A minibinder against a bacterial VOC family protein

The starting design is a 79-residue minibinder that lays a beta sheet and its loops against strands of the target, a bacterial VOC family protein. Every effect on binding described here is estimated from modeled structures, and none has been tested experimentally.

Target sequence: MLAEIMVVDFDPAVRWYGSFFGRPPDRRPMDGLVEWQLTDGGGLQLFRKADCRGGVNVTIAVDDVDAHLATLAERGISGETFDTPSGQLRLATLRDPEGNTITLAQGLQP

Starting binder sequence: MKKKKPSILRVKLEDGTEYPVLVFGNLGLLEAIGGYFYEVEAKSRKKLEKKLKKKIKKLLKEGKYKPPSYQAVFVVKSL

This is the structural model for those sequences.
């Protein structure tokens, strides 16, 4: 299953997500469409589409939000963390160049 | 306590709409408009599904629910 992110400015978005994932796309099925494989059954697609800017949100569970943010900061991508009121989750929200939201979520151990 | 493993729970409403919800053990995470998040926790997966359905319906009625577009859950040590 693929999270589909539609962007107006395709090449800058490909560069941003390449930095976000730390690698170029895994596949280019067609012109204006690239993919990163994140699991055996899923990943993220970037798709060029006029007049479809922003509004997509993707949430990815990770094992260490702080470590991922440190790596992303080295690549020029910043985000803010916060813990949920229960103290059970740590979240970090990132914005792509077109205003789409990527949220990293970590289950905290008591 | 055991480590809470992430997974996706698909919550189906009466109209047939399914909403994917990121879940850590029996704790579900819902996103609302404006970047706000809600936690829903229960004692079992079946009870969690019922509570999530109720909360999603409430948030939809209030115009506050921001369903996620993500299709993947994964655990990584680094990106």
């Amino acid at each position: 299953m693929l999270a589909e992110i539609m962007v107006v400015d395709f090449d800058p978005a490909v560069r941003w997500y390449g930095s976000f994932f730390g690698r170029p796309p895994d596949r280019r099925p067609m012109d204006g469409l690239v993919e990163w494989q994140l699991t055996d059954g899923g990943g993220l697609q970037l798709f060029r589409k006029a007049d479809c800017r922003g509004g997509v949100n993707v949430t990815i569970a990770v094992d260490d939000v702080d470590a991922h943010l440190a790596t992303l900061a080295e690549r020029g991508i910043s985000g803010e963390t916060f813990d949920t009121p229960s103290g059970q989750l740590r979240l970090a929200t990132l914005r792509d160049p077109e205003g789409n939201t990527i949220t990293l979520a970590q289950g905290l151990q008591p | 306590m055991k480590k809470k493993k992430p997974s996706i729970l698909r919550v189906k409403l009466e109209d047939g709409t399914e909403y994917p919800v990121l879940v850590f053990g029996n704790l579900g995470l819902l996103e609302a408009i404006g970047g706000y998040f809600y936690e829903v926790e229960a004692k079992s997966r079946k009870k969690l599904e019922k509570k999530l359905k109720k909360k999603i319906k409430k948030l939809l009625k209030e115009g506050k629910y921001k369903p996620p577009s993500y299709q993947a859950v994964f655990v990584v040590k680094s990106l």

The binder's middle strands cover the target's Leu89, Leu91 and nearby residues, while its last strand and tail run past target residues 57 to 63 toward a helix. Each design below alters the binder and is compared with the incumbent, the best design so far.

Q: Binder Leu29 rests on target Leu89 and Leu91, and binder Phe74 on target Leu38 and Ile60. Is a design with Leu29Phe and Phe74Thr predicted to lose affinity?

A: Yes, predicted affinity falls. Phe29 keeps both leucine contacts, while Thr74 trades its packing for a backbone hydrogen bond to target Ala61. Threonine may be too small for that hydrophobic site, though the substitutions are not tested separately.

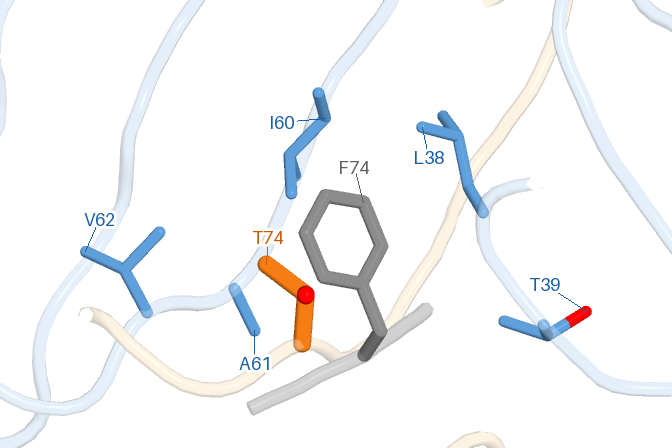
Phe74Thr near target Leu38, Ile60 and Ala61, with the old side chain gray, the new one orange and target residues blue. Dashes in these pictures mark polar contacts in a single prediction; a bond that most other predictions lack is treated as absent in the text.

Q: Binder Phe24 spans target Ala61, Leu89 and residues 105 to 107, while binder Ala72 grazes target Thr39 and Thr59. Can Phe24Leu and Ala72Val be adopted without a predicted cost?

A: No, binding likely drops. Val72 gains packing on target Ala3 and a backbone bond to Thr59, but Leu24 leaves Ala61, Ala105 and Gln106. This broad patch probably suits a flat ring better.

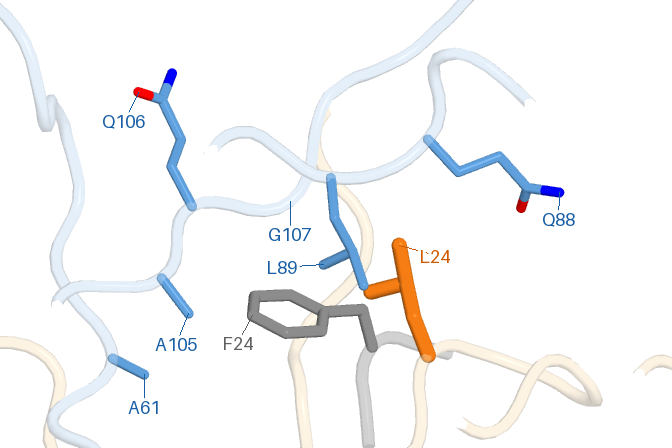
Phe24Leu with target Ala61, Leu89, Ala105, Gln106 and Gly107.

Q: Binder Glu39 hydrogen-bonds to target Thr84 and Ser86, including the latter's backbone. Is Glu39Ser expected to bind worse than the incumbent?

A: Yes, it is predicted to be worse. Ser39 touches target Leu89 and keeps one bond to Ser86, but loses Thr84. A long carboxylate seems better able to engage several donors in this loop.

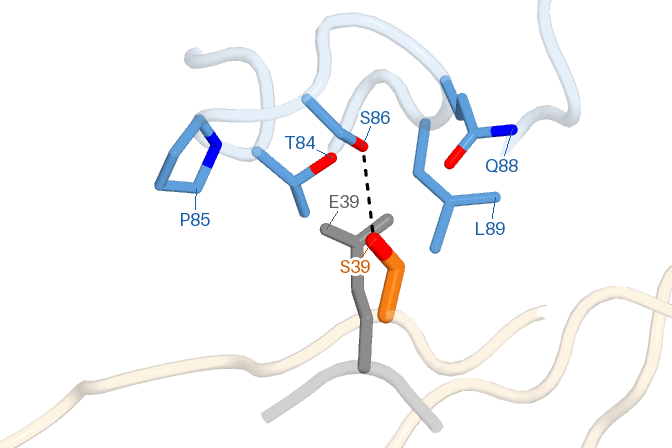
Glu39Ser beside target Thr84, Ser86 and Leu89.

Q: Binder Gln71 lies against target Met1. How does Gln71Asn alter modeled recognition?

A: Predicted recognition improves greatly, and this design becomes the incumbent. Asn71 packs on target Met1 and Leu2 and hydrogen-bonds to the Leu2 backbone. Being one carbon shorter probably puts the amide where that backbone can meet it.

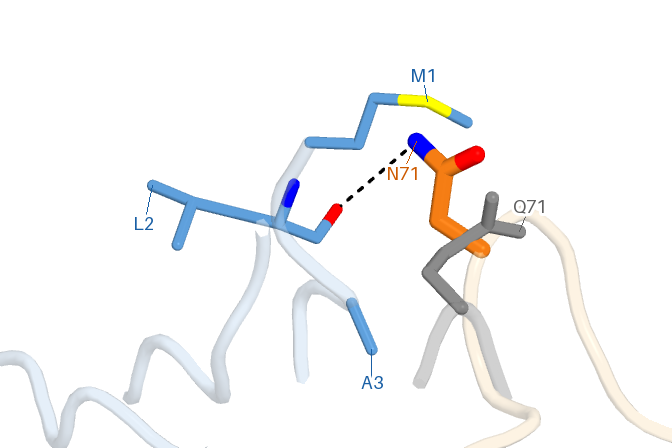
Gln71Asn with target Met1, Leu2 and Ala3.

Q: Binder Phe37 covers target Leu91 and Thr103, and binder Leu79 nestles among target Phe20, Phe21, Ile60, Val62 and His68. Do Phe37Asn and Leu79Ile cost predicted affinity?

A: Yes, the predicted loss is large. Asn37 retains only Leu91, and Ile79 loses Phe20 and Ile60. Both hydrophobic sites look less well filled, so either substitution could be responsible.

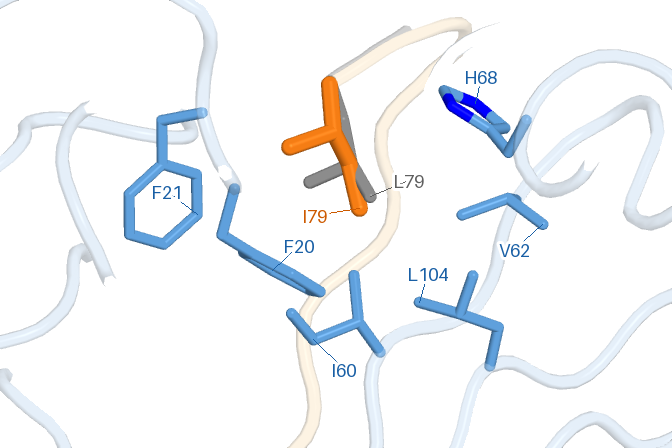
Leu79Ile among target Phe20, Phe21, Ile60, Val62 and His68.

Q: Binder Lys4 hydrogen-bonds to target Gln88, and binder Glu39 to target Thr84 and Ser86. Are Lys4Ala and Glu39Arg safe for predicted binding?

A: No, binding is expected to drop sharply. The model cannot place this binder reliably, so there are no new contacts to read. Replacing an acceptor with a bulky, positive donor may disrupt the loop site, but the lysine is gone too.

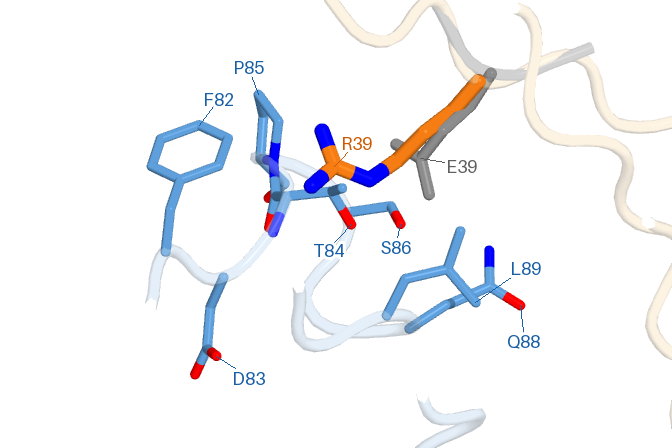
Glu39Arg, laid onto the earlier design's pose, near target Thr84, Ser86 and Gln88.

Q: Binder Leu29 touches target Leu89 and Leu91. Binder Phe74 now contacts target Ala3, Leu38, Gly43, Val58 and Ile60, with backbone bonds to Thr59 and Ala61. Is a design with Leu29Ser and Phe74Arg predicted to trail the incumbent?

A: Yes, by a wide margin. The binder shifts, Ser29 only brushes Leu89, and Arg74 finds no stable partner. Polar side chains presumably suit these greasy surfaces poorly.

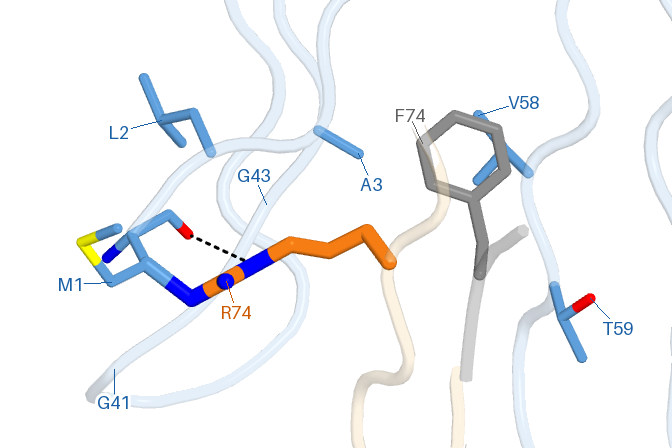
Phe74Arg, with the old binder laid onto the new pose, near target Ala3, Gly43, Val58 and Thr59.

Q: Binder Lys66 leans on target Asn57, close to the like charge of target Arg95. What does Lys66Leu do to modeled recognition?

A: It is essentially unchanged, and the incumbent stays. Leu66 still packs on Asn57. Removing the charge repulsion appears to matter little on its own.

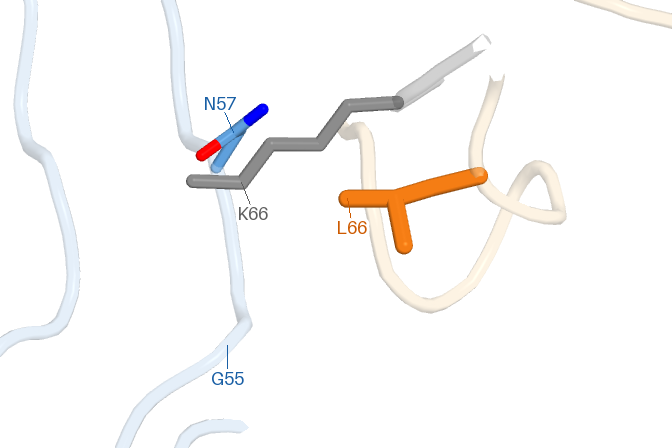
Lys66Leu, with the old binder laid onto the new pose, beside target Gly55 and Asn57.

Q: Binder Lys66 still sits on target Asn57, and binder Lys77 scarcely reaches target Asp63. Does combining Lys66Leu with Lys77Pro lower predicted affinity?

A: No, predicted affinity rises, and both substitutions enter the incumbent. Leu66 keeps its contact, and Pro77 forms a backbone hydrogen bond with Asp63. Since Lys66Leu alone is neutral, proline is the likely contributor, perhaps because its ring holds the tail in a shape suited to that bond.

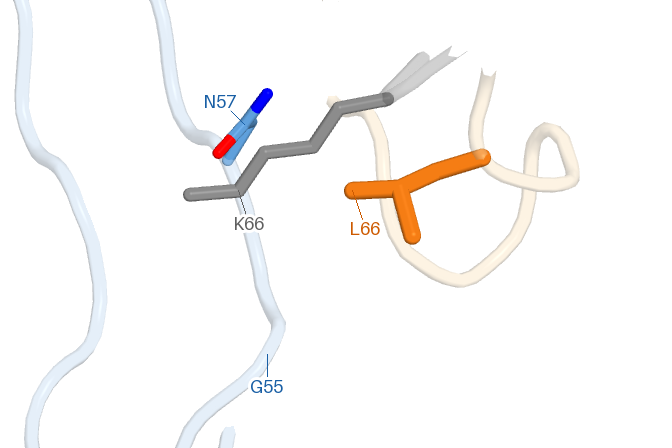
Lys66Leu, with the old binder laid onto the new pose, next to target Gly55 and Asn57.

Q: Binder Leu79 occupies the pocket of target Phe20, Phe21, Ile60, Val62 and His68. Can Leu79Val be made without weakening predicted binding?

A: No, binding probably weakens. Val79 reaches only His68, and the bond from binder Pro77 to target Asp63 disappears. Like isoleucine, valine branches close to the backbone, and it seems to lack leucine's reach into this pocket.

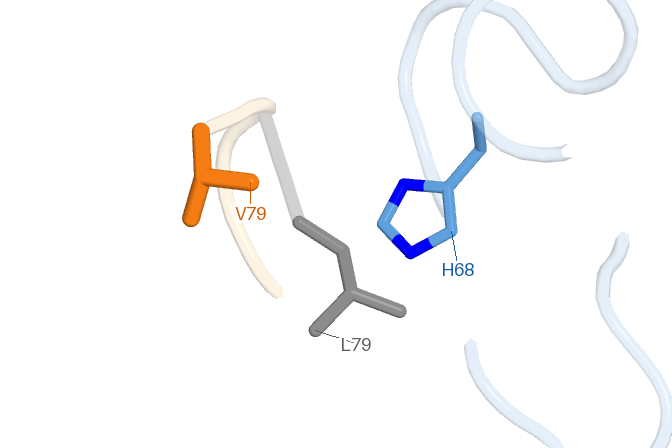
Leu79Val, with the old binder laid onto the new pose, beside target His68.

Q: Binder Arg10 skims target Met1, and binder Glu41 hydrogen-bonds to target Gln88. Is a design with Arg10Phe and Glu41Leu a poorer predicted binder than the incumbent?

A: No, the two are comparable, and the incumbent stays. Phe10 packs on Met1, while Leu41 gives up the bond to Gln88. Either both changes are minor or they offset each other.

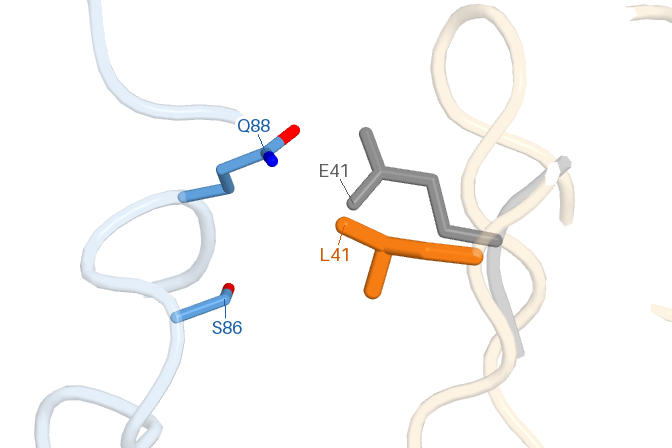
Glu41Leu near target Ser86 and Gln88.

Q: Binder Glu31 rests on target Thr103. Binder Ala72 touches target Ala3 and pairs its backbone with Asn57 and Thr59. How do Glu31His and Ala72Val affect modeled recognition?

A: It stays about the same, so neither is kept. His31 adds a hydrogen bond to target Thr59, and Val72 adds packing on Val58, but contacts elsewhere lapse, including binder Leu29 on target Leu91. Valine's apparent tolerance here suggests that Phe24Leu drove the earlier decline.

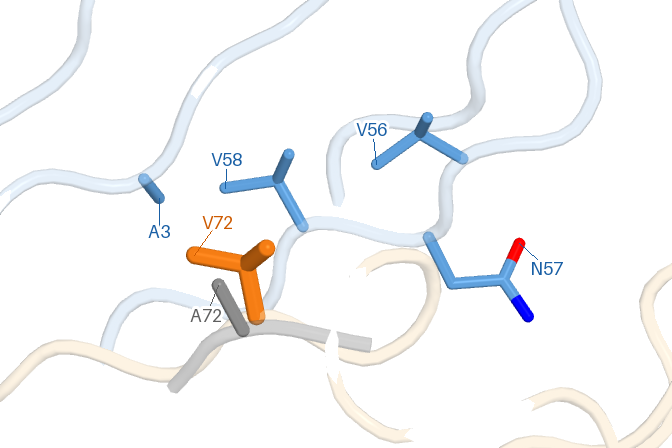
Ala72Val with target Ala3, Asn57 and Val58.

Q: Binder Glu31 contacts target Thr103, and binder Val73 is barely within reach of target Thr59. Do Glu31Asn and Val73Ile reduce predicted affinity?

A: No, it is preserved, and the incumbent stands. Asn31 swaps its packing for a hydrogen bond to Thr59, while Ile73 remains marginal. Position 31 seems to accept various polar side chains.

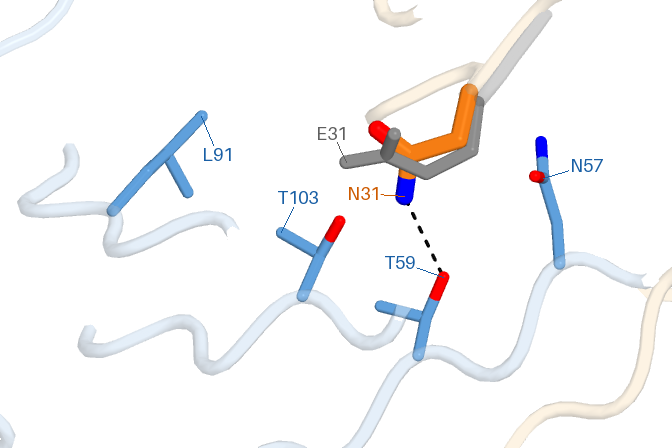
Glu31Asn near target Asn57, Thr59 and Thr103.

Q: Binder Lys5 has no lasting target contact, and binder Arg10 only grazes target Met1. Can Lys5Met and Arg10Pro go in without a predicted penalty?

A: Yes, binding should hold steady, though neither is carried forward. Both new residues lack stable target contacts, which probably explains the indifference.

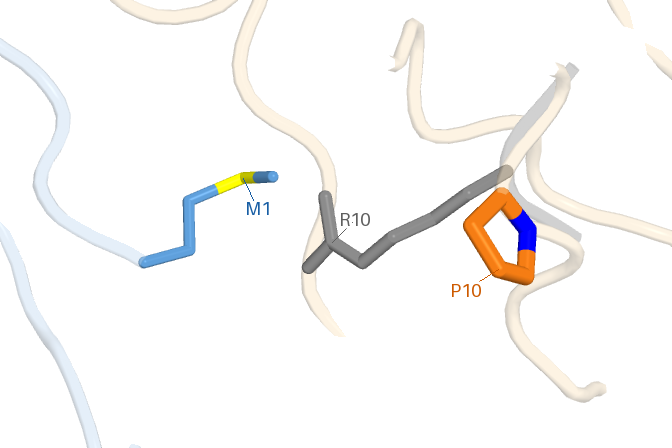
Arg10Pro with target Met1.

Q: Binder Ala32 and Tyr70 both hydrogen-bond to target Asn57 through their backbones. Is a design with Ala32Gly and Tyr70Lys expected to bind worse than the incumbent?

A: No, it is predicted to bind better and becomes the incumbent. Both backbone bonds persist, and Lys70 adds packing on target Val56. That contact may help, as may glycine's backbone freedom, but their contributions cannot be separated.

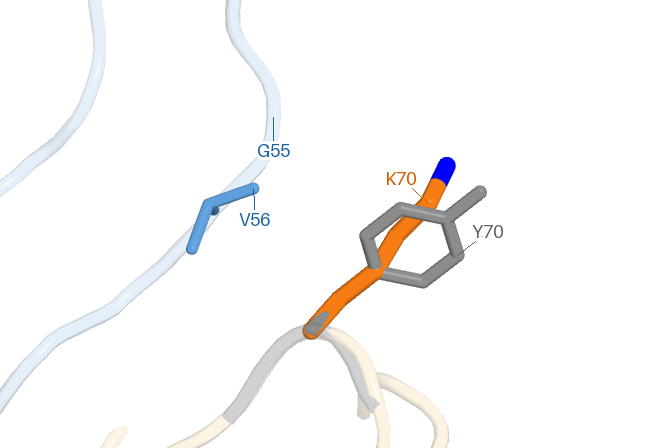
Tyr70Lys beside target Gly55 and Val56.

Q: Binder Leu27 packs against target Gln88 and Leu89, and binder Glu31 against target Thr59 and Thr103. How do Leu27Ala and Glu31Asp change modeled recognition?

A: Predicted recognition worsens greatly. Ala27 loses Leu89 and hardly meets Gln88, while Asp31 exchanges packing for a bond to Thr59. Given the earlier tolerance at position 31, the missing leucine is the stronger suspect, though aspartate may contribute.

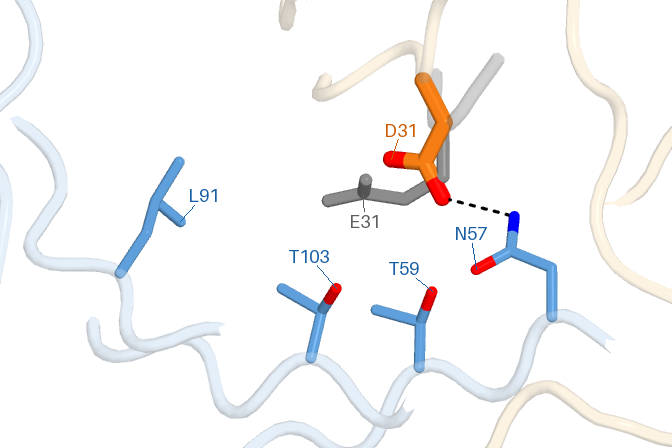
Glu31Asp near target Asn57, Thr59 and Thr103.

Q: Binder Pro77 makes a backbone hydrogen bond with target Asp63. Does Pro77Tyr lose predicted affinity?

A: Yes, a great deal. Tyr77 loses the bond and only brushes Asp63, much as the original lysine did. This supports the idea that proline's backbone constraint matters more here than side-chain bulk.

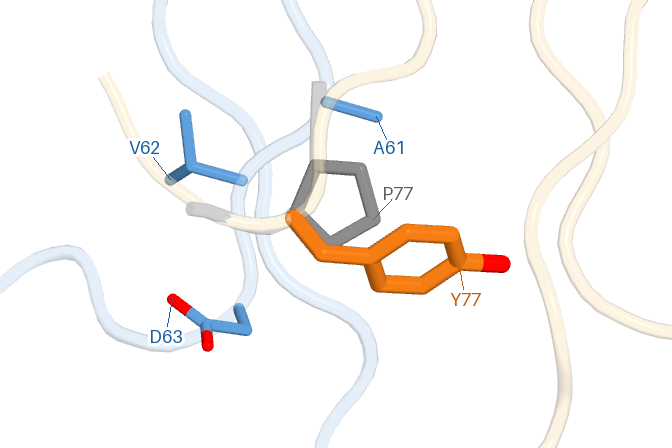
Pro77Tyr alongside target Ala61, Val62 and Asp63.

Q: Binder Phe24 covers target Ala61, Leu89 and residues 105 to 107, and binder Pro77 bonds to target Asp63. Can Phe24Tyr and Pro77Ala be introduced with predicted binding intact?

A: No, binding likely declines. Tyr24 loses Ala61 and Ala105, perhaps because its hydroxyl fits poorly against them, and Ala77 lacks the Asp63 bond. Either could account for the result.

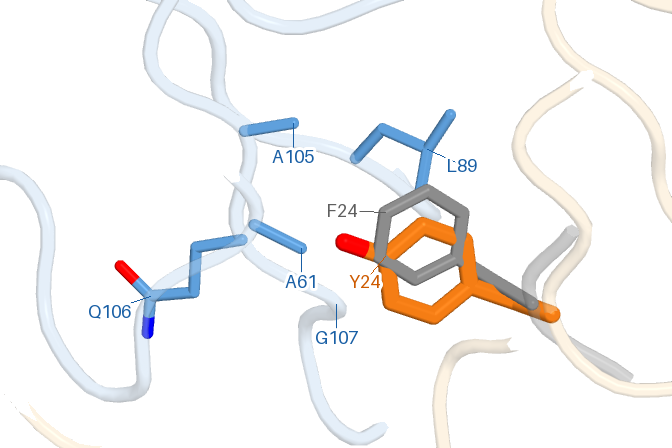
Phe24Tyr with target Ala61, Leu89, Ala105, Gln106 and Gly107.

The best design overall carries Ala32Gly, Lys66Leu, Tyr70Lys, Gln71Asn and Lys77Pro. It is predicted to bind far better than the starting design, and its interface is modeled with confidence.

Final binder sequence: MKKKKPSILRVKLEDGTEYPVLVFGNLGLLEGIGGYFYEVEAKSRKKLEKKLKKKIKKLLKEGKYLPPSKNAVFVVPSL

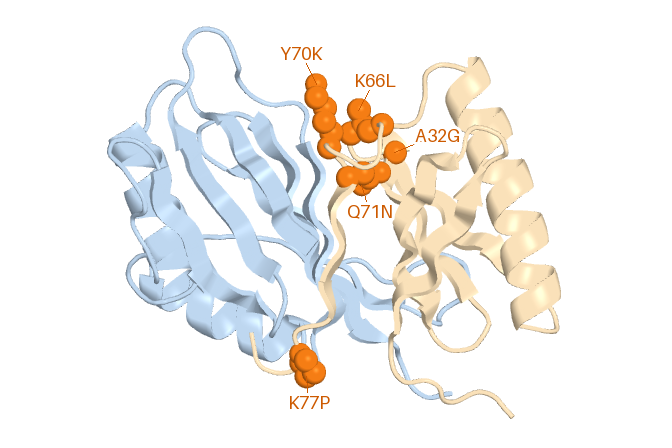
The final complex, with the target pale blue, the binder pale orange and side chains that differ from the start as orange spheres.

The predictions favor a binder that pairs its backbone with target Asn57, Thr59, Ala61 and Asp63, using binder positions 70, 72, 74, 76 and 77. Asparagine at 71 and proline at 77 have the clearest support, while Gly32 and Lys70 are favored as a pair. Leucine at 79 suits the pocket by target Phe20 and Phe21, and glutamate at 39 suits the loop at target Thr84 and Ser86.

The models also favor keeping binder Phe74 against target Leu38 and Ile60, and binder Phe24, Leu27, Leu29 and Phe37 over the patch around target Leu89 and Leu91, although this evidence comes from paired substitutions. Binder positions 5, 10, 31, 41, 66 and 73 appear more forgiving. The changes to avoid, on these predictions, are shrinking the hydrophobic anchors or making them polar, putting a beta-branched residue at 79, shortening Glu39 or reversing its charge, and giving up Pro77.